User: The target is acyl carrier protein from Streptococcus: MTKDEIYARIQKILVEQKGEDFLISPDLSLNDQIAEDSVEVMEFVISLEDEFGMDISDHDIENLTTLSDIVSYIQNKNVR

The starting antibody Fv, numbered sequentially along each chain, is: VH: QITLKESGPTLVKPTQTLTLTCTVSGFSLTEYSVHWIRQPPGKALEWLGVIDDDGQEAYNAAFMSRLTITKDNSKNQVVLTMNNMDPVDTATYYCARYIIFELTFDYWGQGTLVTVSS VL: DIQMTQSPSSLSASVGDRVTITCKASQDIGRFLAWYQQKPGKAPKLLIYDSSTRDTGVPDRFSGSGYGTDFTFTISSLQPEDIATYFCQQSLEYPLTFGQGTKLEIK

The two are predicted to dock like this:
Amino acid sequence: MTKDEIYARIQKILVEQKGEDFLISPDLSLNDQIAEDSVEVMEFVISLEDEFGMDISDHDIENLTTLSDIVSYIQNKNVR
Amino acid sequence: QITLKESGPTLVKPTQTLTLTCTVSGFSLTEYSVHWIRQPPGKALEWLGVIDDDGQEAYNAAFMSRLTITKDNSKNQVVLTMNNMDPVDTATYYCARYIIFELTFDYWGQGTLVTVSS
Amino acid sequence: DIQMTQSPSSLSASVGDRVTITCKASQDIGRFLAWYQQKPGKAPKLLIYDSSTRDTGVPDRFSGSGYGTDFTFTISSLQPEDIATYFCQQSLEYPLTFGQGTKLEIK
Repeated sequence: MTKDEIYARIQKILVEQKGEDFLISPDLSLNDQIAEDSVEVMEFVISLEDEFGMDISDHDIENLTTLSDIVSYIQNKNVR
Repeated sequence: QITLKESGPTLVKPTQTLTLTCTVSGFSLTEYSVHWIRQPPGKALEWLGVIDDDGQEAYNAAFMSRLTITKDNSKNQVVLTMNNMDPVDTATYYCARYIIFELTFDYWGQGTLVTVSS
Repeated sequence: DIQMTQSPSSLSASVGDRVTITCKASQDIGRFLAWYQQKPGKAPKLLIYDSSTRDTGVPDRFSGSGYGTDFTFTISSLQPEDIATYFCQQSLEYPLTFGQGTKLEIK
């Protein structure tokens, strides 16, 4: 998958969850801006797993800081 | 100033391979994806495919058996190769820069008309 | 593939008129819809992205609206330099797809 595809699908998820006016950037923080608590982190991660057909380990979630990190993770995991 | 420019043959015979080069300026191919789009005379634009900043490729399934997109980051060139050309492939061919967070093509080349006839 | 259906296919209007063009997606594309202007012999130019956001330098008379499947593009007061073909593009999934265009002429 290209980064363009991955970003487009993530942006649709974020707009659906956060509202049509939610600002999206590559440095958008998972733990501060995408989610406010661990429940919201896991809800977003489940949406990613469903959208991209993958399992994201707890260890890997800990290393995902920004939207850019999430996109790179998904791209690399789909290539392997 | 950001520019893209398509170059290559304007006349191709049926069954021949088309090679078009998109030369970019004012931005790095290591930071932006470049897409190829064509427009048959009097018809809608058709998306052909993309090569992203990391060199990952995606193609329109309708063309993917005939289509290859490559790039050379140091030469600022993106190359479209399309095999087995047919008169229905007559179109103006564009390369365009894509903005991920706008999900749009912000800069387009001027386009090159490729005619496929015997 | 997501089909984009535009209407009308052509339109004739006077300077100062309000012009409205519609675009319908065959499935829900959220806000991920762009509008382009293409003058004869020229490459397309981006006007609107995210359904309603004007690109930098685009005059205020150009606007867009819509979400999901039904989208509207409006020129509030037509100017002579607005003679062009206008088309929409969905950006949700590959293949990226375009409306067939609306040719706008001045009476």

All structures and binding outcomes here are computed rather than measured.

True or false: relative to the starting design, VH Phe101Arg would favor binding.

Expert: False; it is predicted to disfavor binding. In CDR-H3, Phe101 rests against the target's Tyr7, Ser25, Pro26 and Leu67. With arginine, no reliable binding arrangement emerges, perhaps because this design relies on the ring covering that largely nonpolar patch. The starting design remains the current lead.

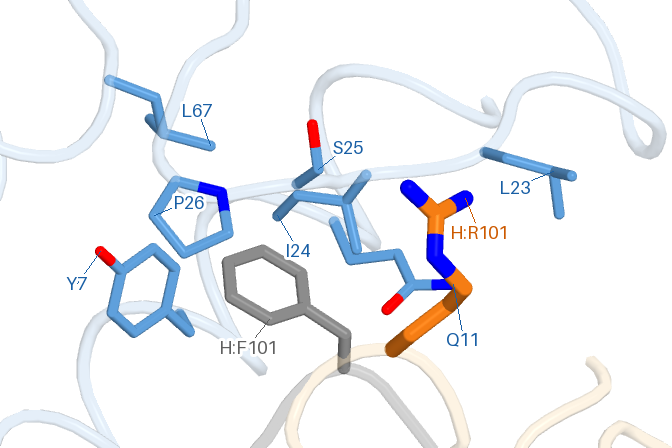
VH Phe101Arg, with the old side chain gray, the new one orange, and target residues including Tyr7, Pro26 and Leu67 blue. Throughout, dashed lines are the polar contacts of just the one model drawn; only those that persist from model to model count as bonds in the text.

User: Were the binder to carry VH Ser33Gly + VH Asp52Ile + VH Leu103Ile, how would it fare?

Expert: Likely worse than the current lead, which stays. VH Ser33 hydrogen-bonds to target Asp4, VH Asp52 to target Gln75 and the Lys3 backbone, and VH Leu103 touches target Ala8. The variant's placement is uncertain, but glycine and isoleucine cannot supply those side-chain hydrogen bonds.

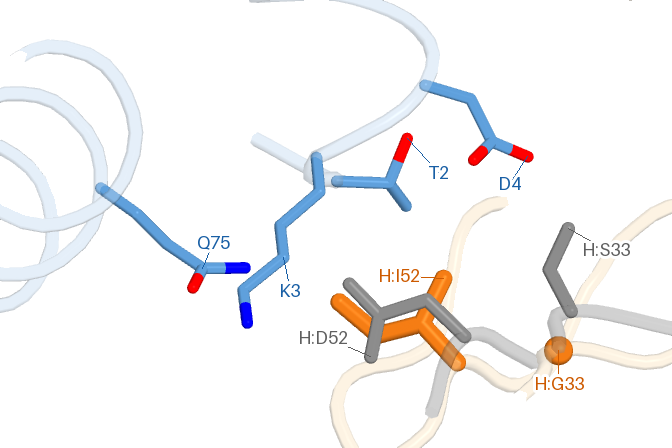
VH Asp52Ile + VH Ser33Gly, overlaid on the earlier pose beside target Thr2, Lys3, Asp4 and Gln75.

User: Suppose VL Arg31Phe + VL Leu92Arg + VL Tyr94Thr were introduced. What would happen to binding?

Expert: It is predicted to weaken, so none is kept. VL Arg31 hydrogen-bonds to the target's Glu20 backbone, VL Leu92 lies against target Lys12, and VL Tyr94 meets target Thr2 and Glu5. With no dependable model of the new contacts, the blame cannot be assigned.

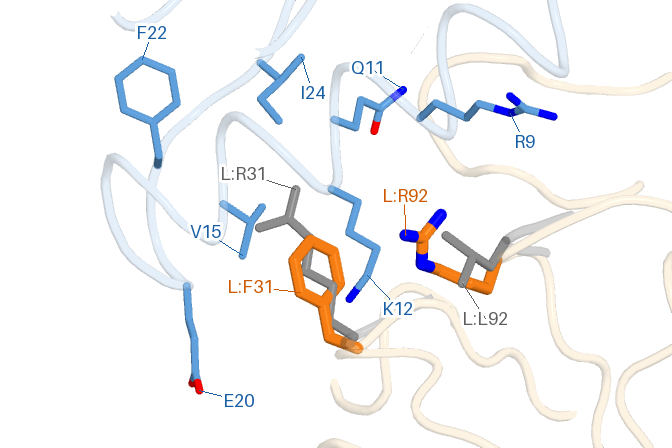
VL Arg31Phe + VL Leu92Arg, overlaid on the earlier pose near target Lys12, Val15 and Glu20.

User: True or false: VH Glu57Leu + VH Phe101Arg + VL Phe32Leu would favor binding.

Expert: True, by prediction, and this becomes the current lead. VH position 57 only grazes target Thr2 either way, while VH Arg101 trades the ring's packing for glancing contact with target Ile24 and Ser25. VL position 32 shifts from target Gln11 and Lys12 to Ala8 and Gln11. Nearby, VH Ile100 gains target Pro26 and VH Leu103 gains target Gln11. Since Arg101 alone was unfavorable, its companions may permit useful repacking, though neither is tested separately.

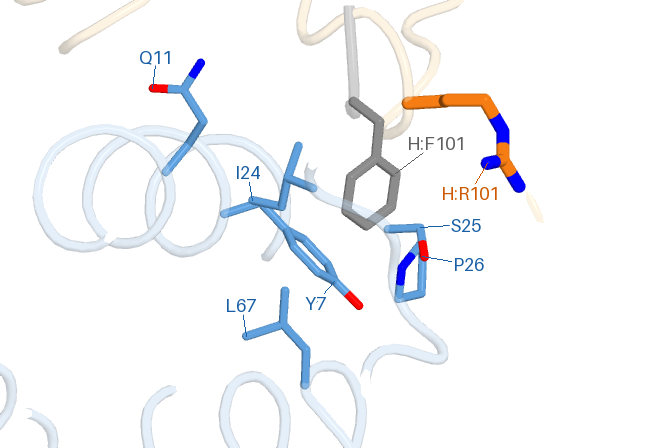
VH Phe101Arg beside target Tyr7, Ile24, Ser25 and Pro26.

User: How would the binder fare with VH Asp52Glu + VL Asp28Tyr + VL Glu93Tyr?

Expert: Likely on par with the current lead, which stays. VL Tyr28 gives up a salt bridge to target Lys12 but replaces repulsion from target Glu16 with a hydrogen bond. VL position 93, previously peripheral, reaches target Arg9 and Lys12. VH Glu52 loses the bond to target Gln75 and bonds to the target's Asp4 backbone, close to that residue's negative charge. Gains and losses may cancel.

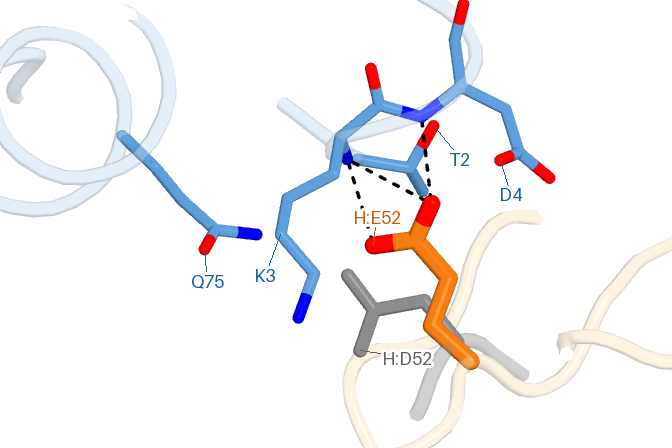
VH Asp52Glu with target Thr2, Lys3, Asp4 and Gln75.

User: Suppose VL Gly30Tyr were introduced. What would happen?

Expert: Predicted binding would weaken sharply, so glycine stays. This CDR-L1 residue just brushes target Lys12, and the variant cannot be placed reliably. There may be no room for a ring, or the loop may need glycine's backbone freedom.

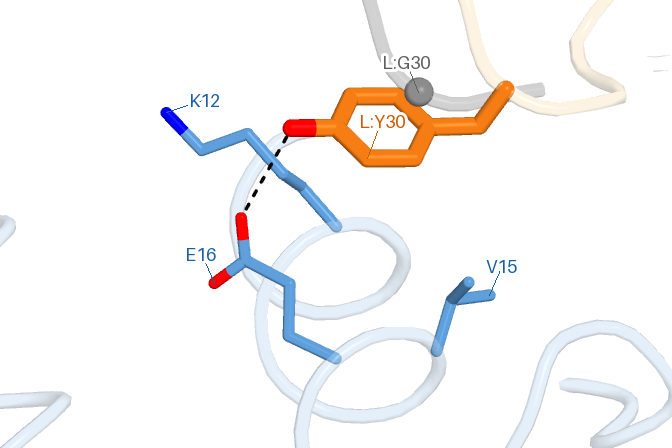
VL Gly30Tyr near target Lys12, Val15 and Glu16.

User: True or false: VH Ser33Thr + VH His35Arg + VL Gly30Glu would favor binding.

Expert: False; it is predicted to disfavor binding strongly and is dropped. In CDR-H1, Ser33 and His35 both hydrogen-bond to target Asp4. The new contacts are uncertain: larger side chains may disrupt that arrangement, despite arginine's complementary charge, and losing VL Gly30 could also contribute.

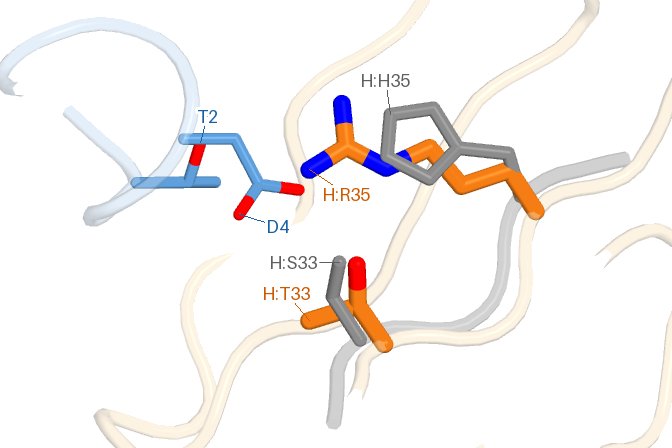
VH His35Arg + VH Ser33Thr, overlaid on the earlier pose beside target Thr2 and Asp4.

User: Were it to carry VH Gln56Asn + VH Ile100Trp + VL Ile29Gln, how would it fare?

Expert: Likely worse, leaving the current lead unchanged. VH position 56 and VL position 29 remain marginal contacts. VH Trp100 keeps isoleucine's partners and adds target Val71, but hydrogen bonds disappear between VH Asp52 and the target's Lys3 backbone, and between VL Asp50 and target Gln11. The added bulk may unsettle the surrounding fit.

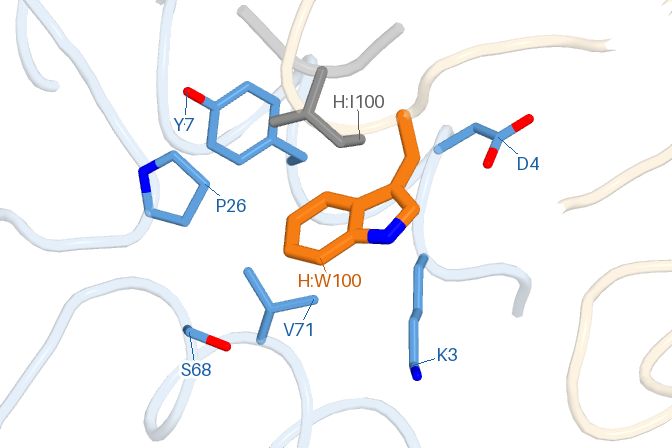
VH Ile100Trp among target Asp4, Tyr7, Pro26 and Val71.

User: What would happen if VH Ser33Asn + VH Leu103Trp + VL Leu92Gln were introduced?

Expert: Binding is expected to weaken greatly, so none is kept. VH Leu103 nestles among target Tyr7, Ala8, Gln11 and Ile24, where tryptophan may be too large. The set also alters the partners of target Asp4, Arg9 and Lys12, and yields no trustworthy structure to separate these effects.

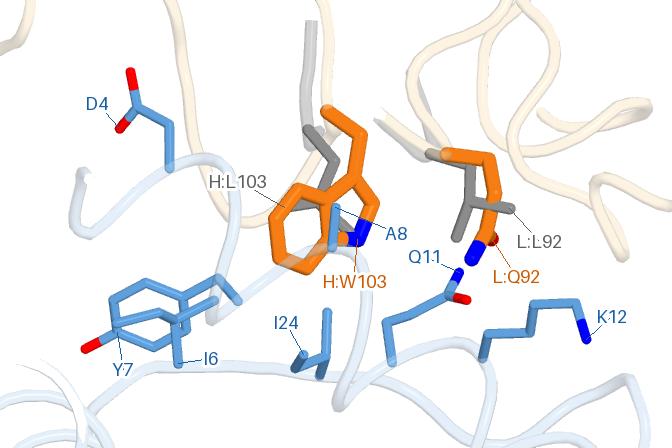
VH Leu103Trp + VL Leu92Gln, overlaid on the earlier pose near target Tyr7, Ala8, Gln11 and Lys12.

User: True or false: VL Tyr94Thr alone would favor binding.

Expert: True; the predicted gain is large, making this the current lead. In CDR-L3, tyrosine hydrogen-bonds to target Thr2 and leans on target Glu5. Threonine instead hydrogen-bonds to that glutamate, while VH Val50 gains target Thr2 and VH Gln56 settles against target Gln75. The smaller side chain may allow closer seating. Its earlier appearance in a losing combination shows how little a group reveals about each member.

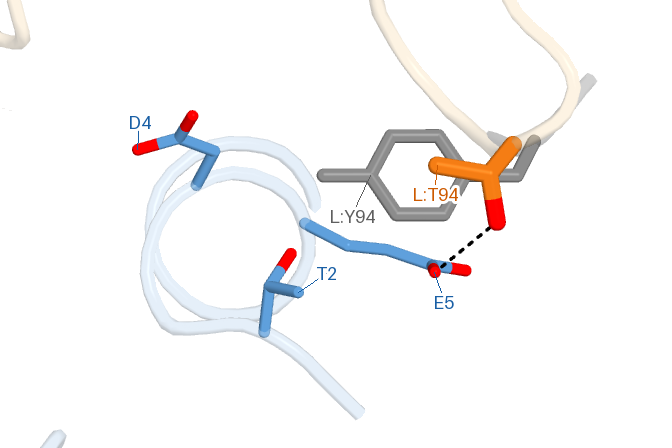
VL Tyr94Thr with target Thr2, Asp4 and Glu5.

User: Were the binder to carry VH Asp52Tyr, how would it fare?

Expert: Likely far worse, so aspartate stays. From CDR-H2 it touches the target's Thr2 and hydrogen-bonds to its Lys3 backbone and Gln75. Tyrosine gives no convincing docking, suggesting that a bulky ring cannot substitute in this polar niche.

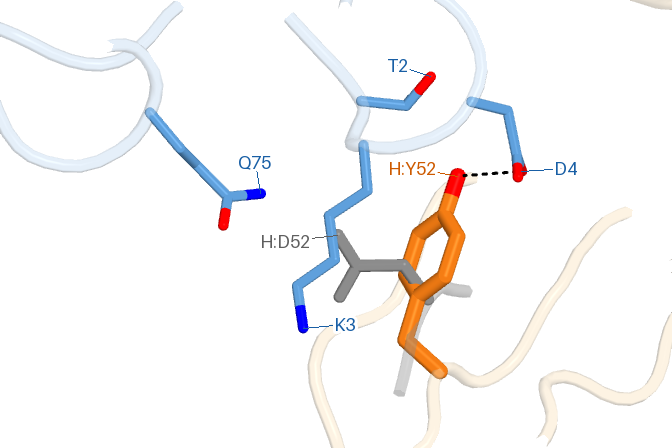
VH Asp52Tyr beside target Thr2, Lys3 and Gln75.

User: Suppose VH Asp54Trp + VH Tyr98Asn + VL Thr94Arg were introduced. What then?

Expert: Predicted binding would fall steeply, and the current lead holds. The variant's position is unresolved, but it removes the VH Asp54 salt bridge to target Lys3, the VH Tyr98 ring against target Asp4, and the VL Thr94 hydroxyl near target Glu5. Any of these could matter.

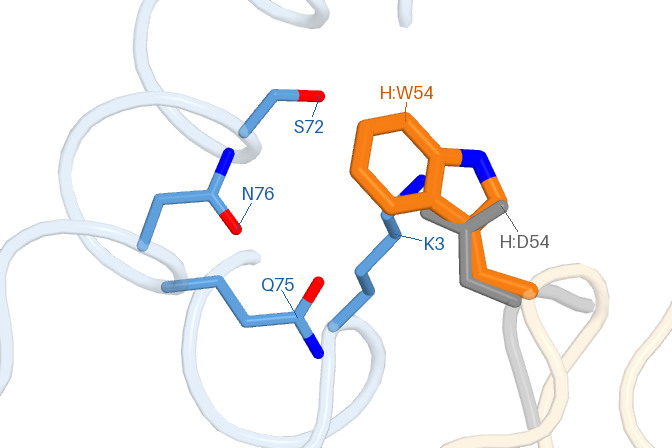
VH Asp54Trp, overlaid on the earlier pose near target Lys3 and Gln75.

User: True or false: VH Leu103Tyr would favor binding.

Expert: False; it is predicted to disfavor binding, so leucine stays. Tyrosine retains target Tyr7, Ala8 and Gln11 but loses Ile24, and VH Ile100 loses target Pro26. A branched aliphatic side chain seems to fit here better than a flat ring.

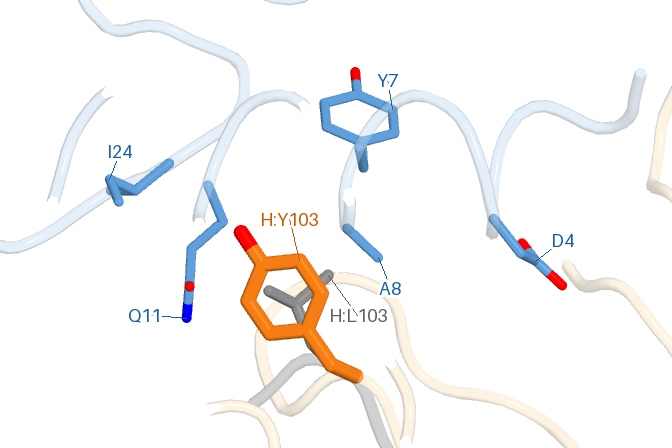
VH Leu103Tyr among target Tyr7, Ala8, Gln11 and Ile24.

User: How would it fare carrying VH Gln56Val + VH Tyr98Phe + VL Thr53Arg?

Expert: Likely better, and this becomes the current lead. VH Val56 keeps target Gln75 and adds packing against Thr2. VH Phe98 still meets target Asp4, suggesting the hydroxyl is dispensable. In CDR-L2, Arg53 reaches target Leu23, where threonine had no stable contact. No single substitution can be credited.

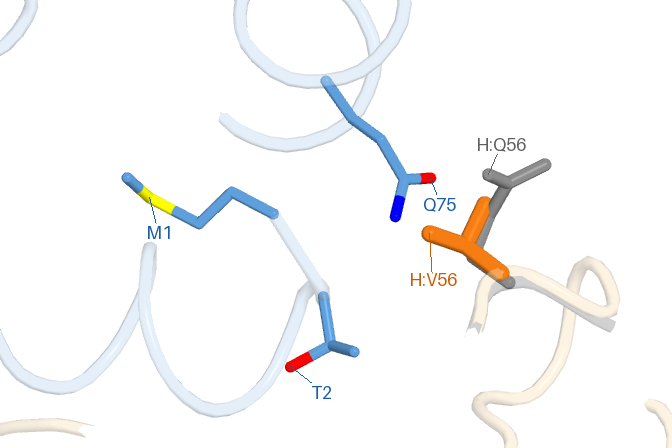
VH Gln56Val with target Met1, Thr2 and Gln75.

User: Suppose VH Ile99Asp + VH Ile100Val + VL Ser51Ala were introduced. What would happen?

Expert: Little change is predicted, and they are not carried forward. VH position 99 and VL position 51 make no lasting target contact before or after, while VH Val100 preserves isoleucine's packing against target Tyr7 and Pro26.

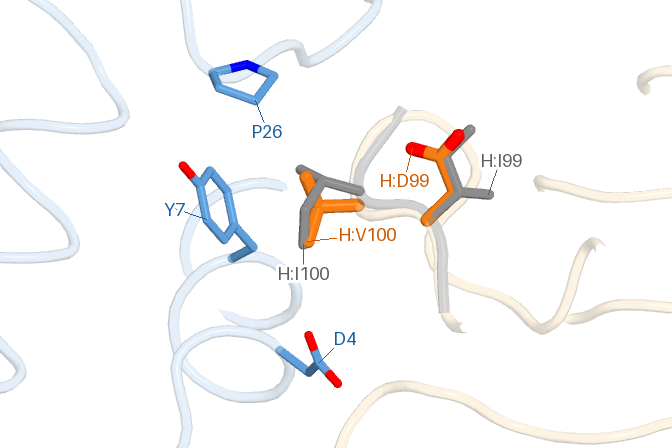
VH Ile100Val + VH Ile99Asp near target Asp4, Tyr7 and Pro26.

User: Which design is best overall?

Expert: The one carrying VH Gln56Val + Glu57Leu + Tyr98Phe + Phe101Arg and VL Phe32Leu + Thr53Arg + Tyr94Thr, predicted to bind far better than the start: VH: QITLKESGPTLVKPTQTLTLTCTVSGFSLTEYSVHWIRQPPGKALEWLGVIDDDGVLAYNAAFMSRLTITKDNSKNQVVLTMNNMDPVDTATYYCARFIIRELTFDYWGQGTLVTVSS VL: DIQMTQSPSSLSASVGDRVTITCKASQDIGRLLAWYQQKPGKAPKLLIYDSSRRDTGVPDRFSGSGYGTDFTFTISSLQPEDIATYFCQQSLETPLTFGQGTKLEIK

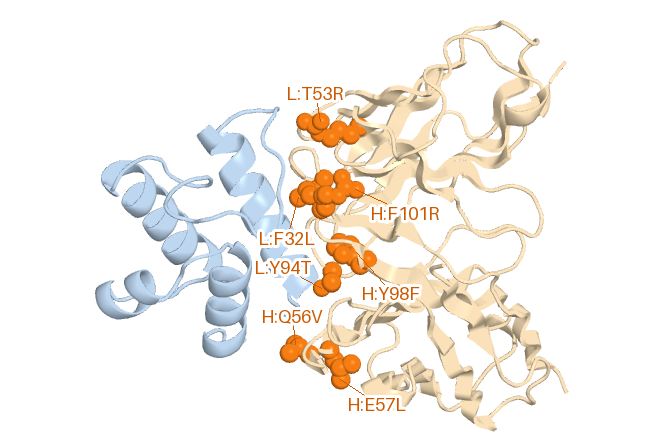
The final complex, with the target pale blue, the binder pale orange and the changed side chains as orange spheres.

User: What does this target want from a binder?

Expert: The predictions favor polar partners for the target's N-terminal residues: VH Ser33 and His35 for its Asp4, acidic VH positions 52 to 54 around its Lys3, and a small hydroxyl residue, VL Thr94, for its Glu5.

They also favor moderate aliphatic side chains along the target's Tyr7 to Lys12 stretch: isoleucine or valine at VH 100, and leucine at VH 103, VL 32 and VL 92. At the edge, VL Arg31 bonds to the target's loop backbone and VL Arg53 meets its Leu23.

They disfavor tyrosine at VH 52, VH 103 and VL 30, and, less conclusively, tryptophan at VH 100 or VH 103 and replacement of the hydrogen-bonding partners of target Asp4.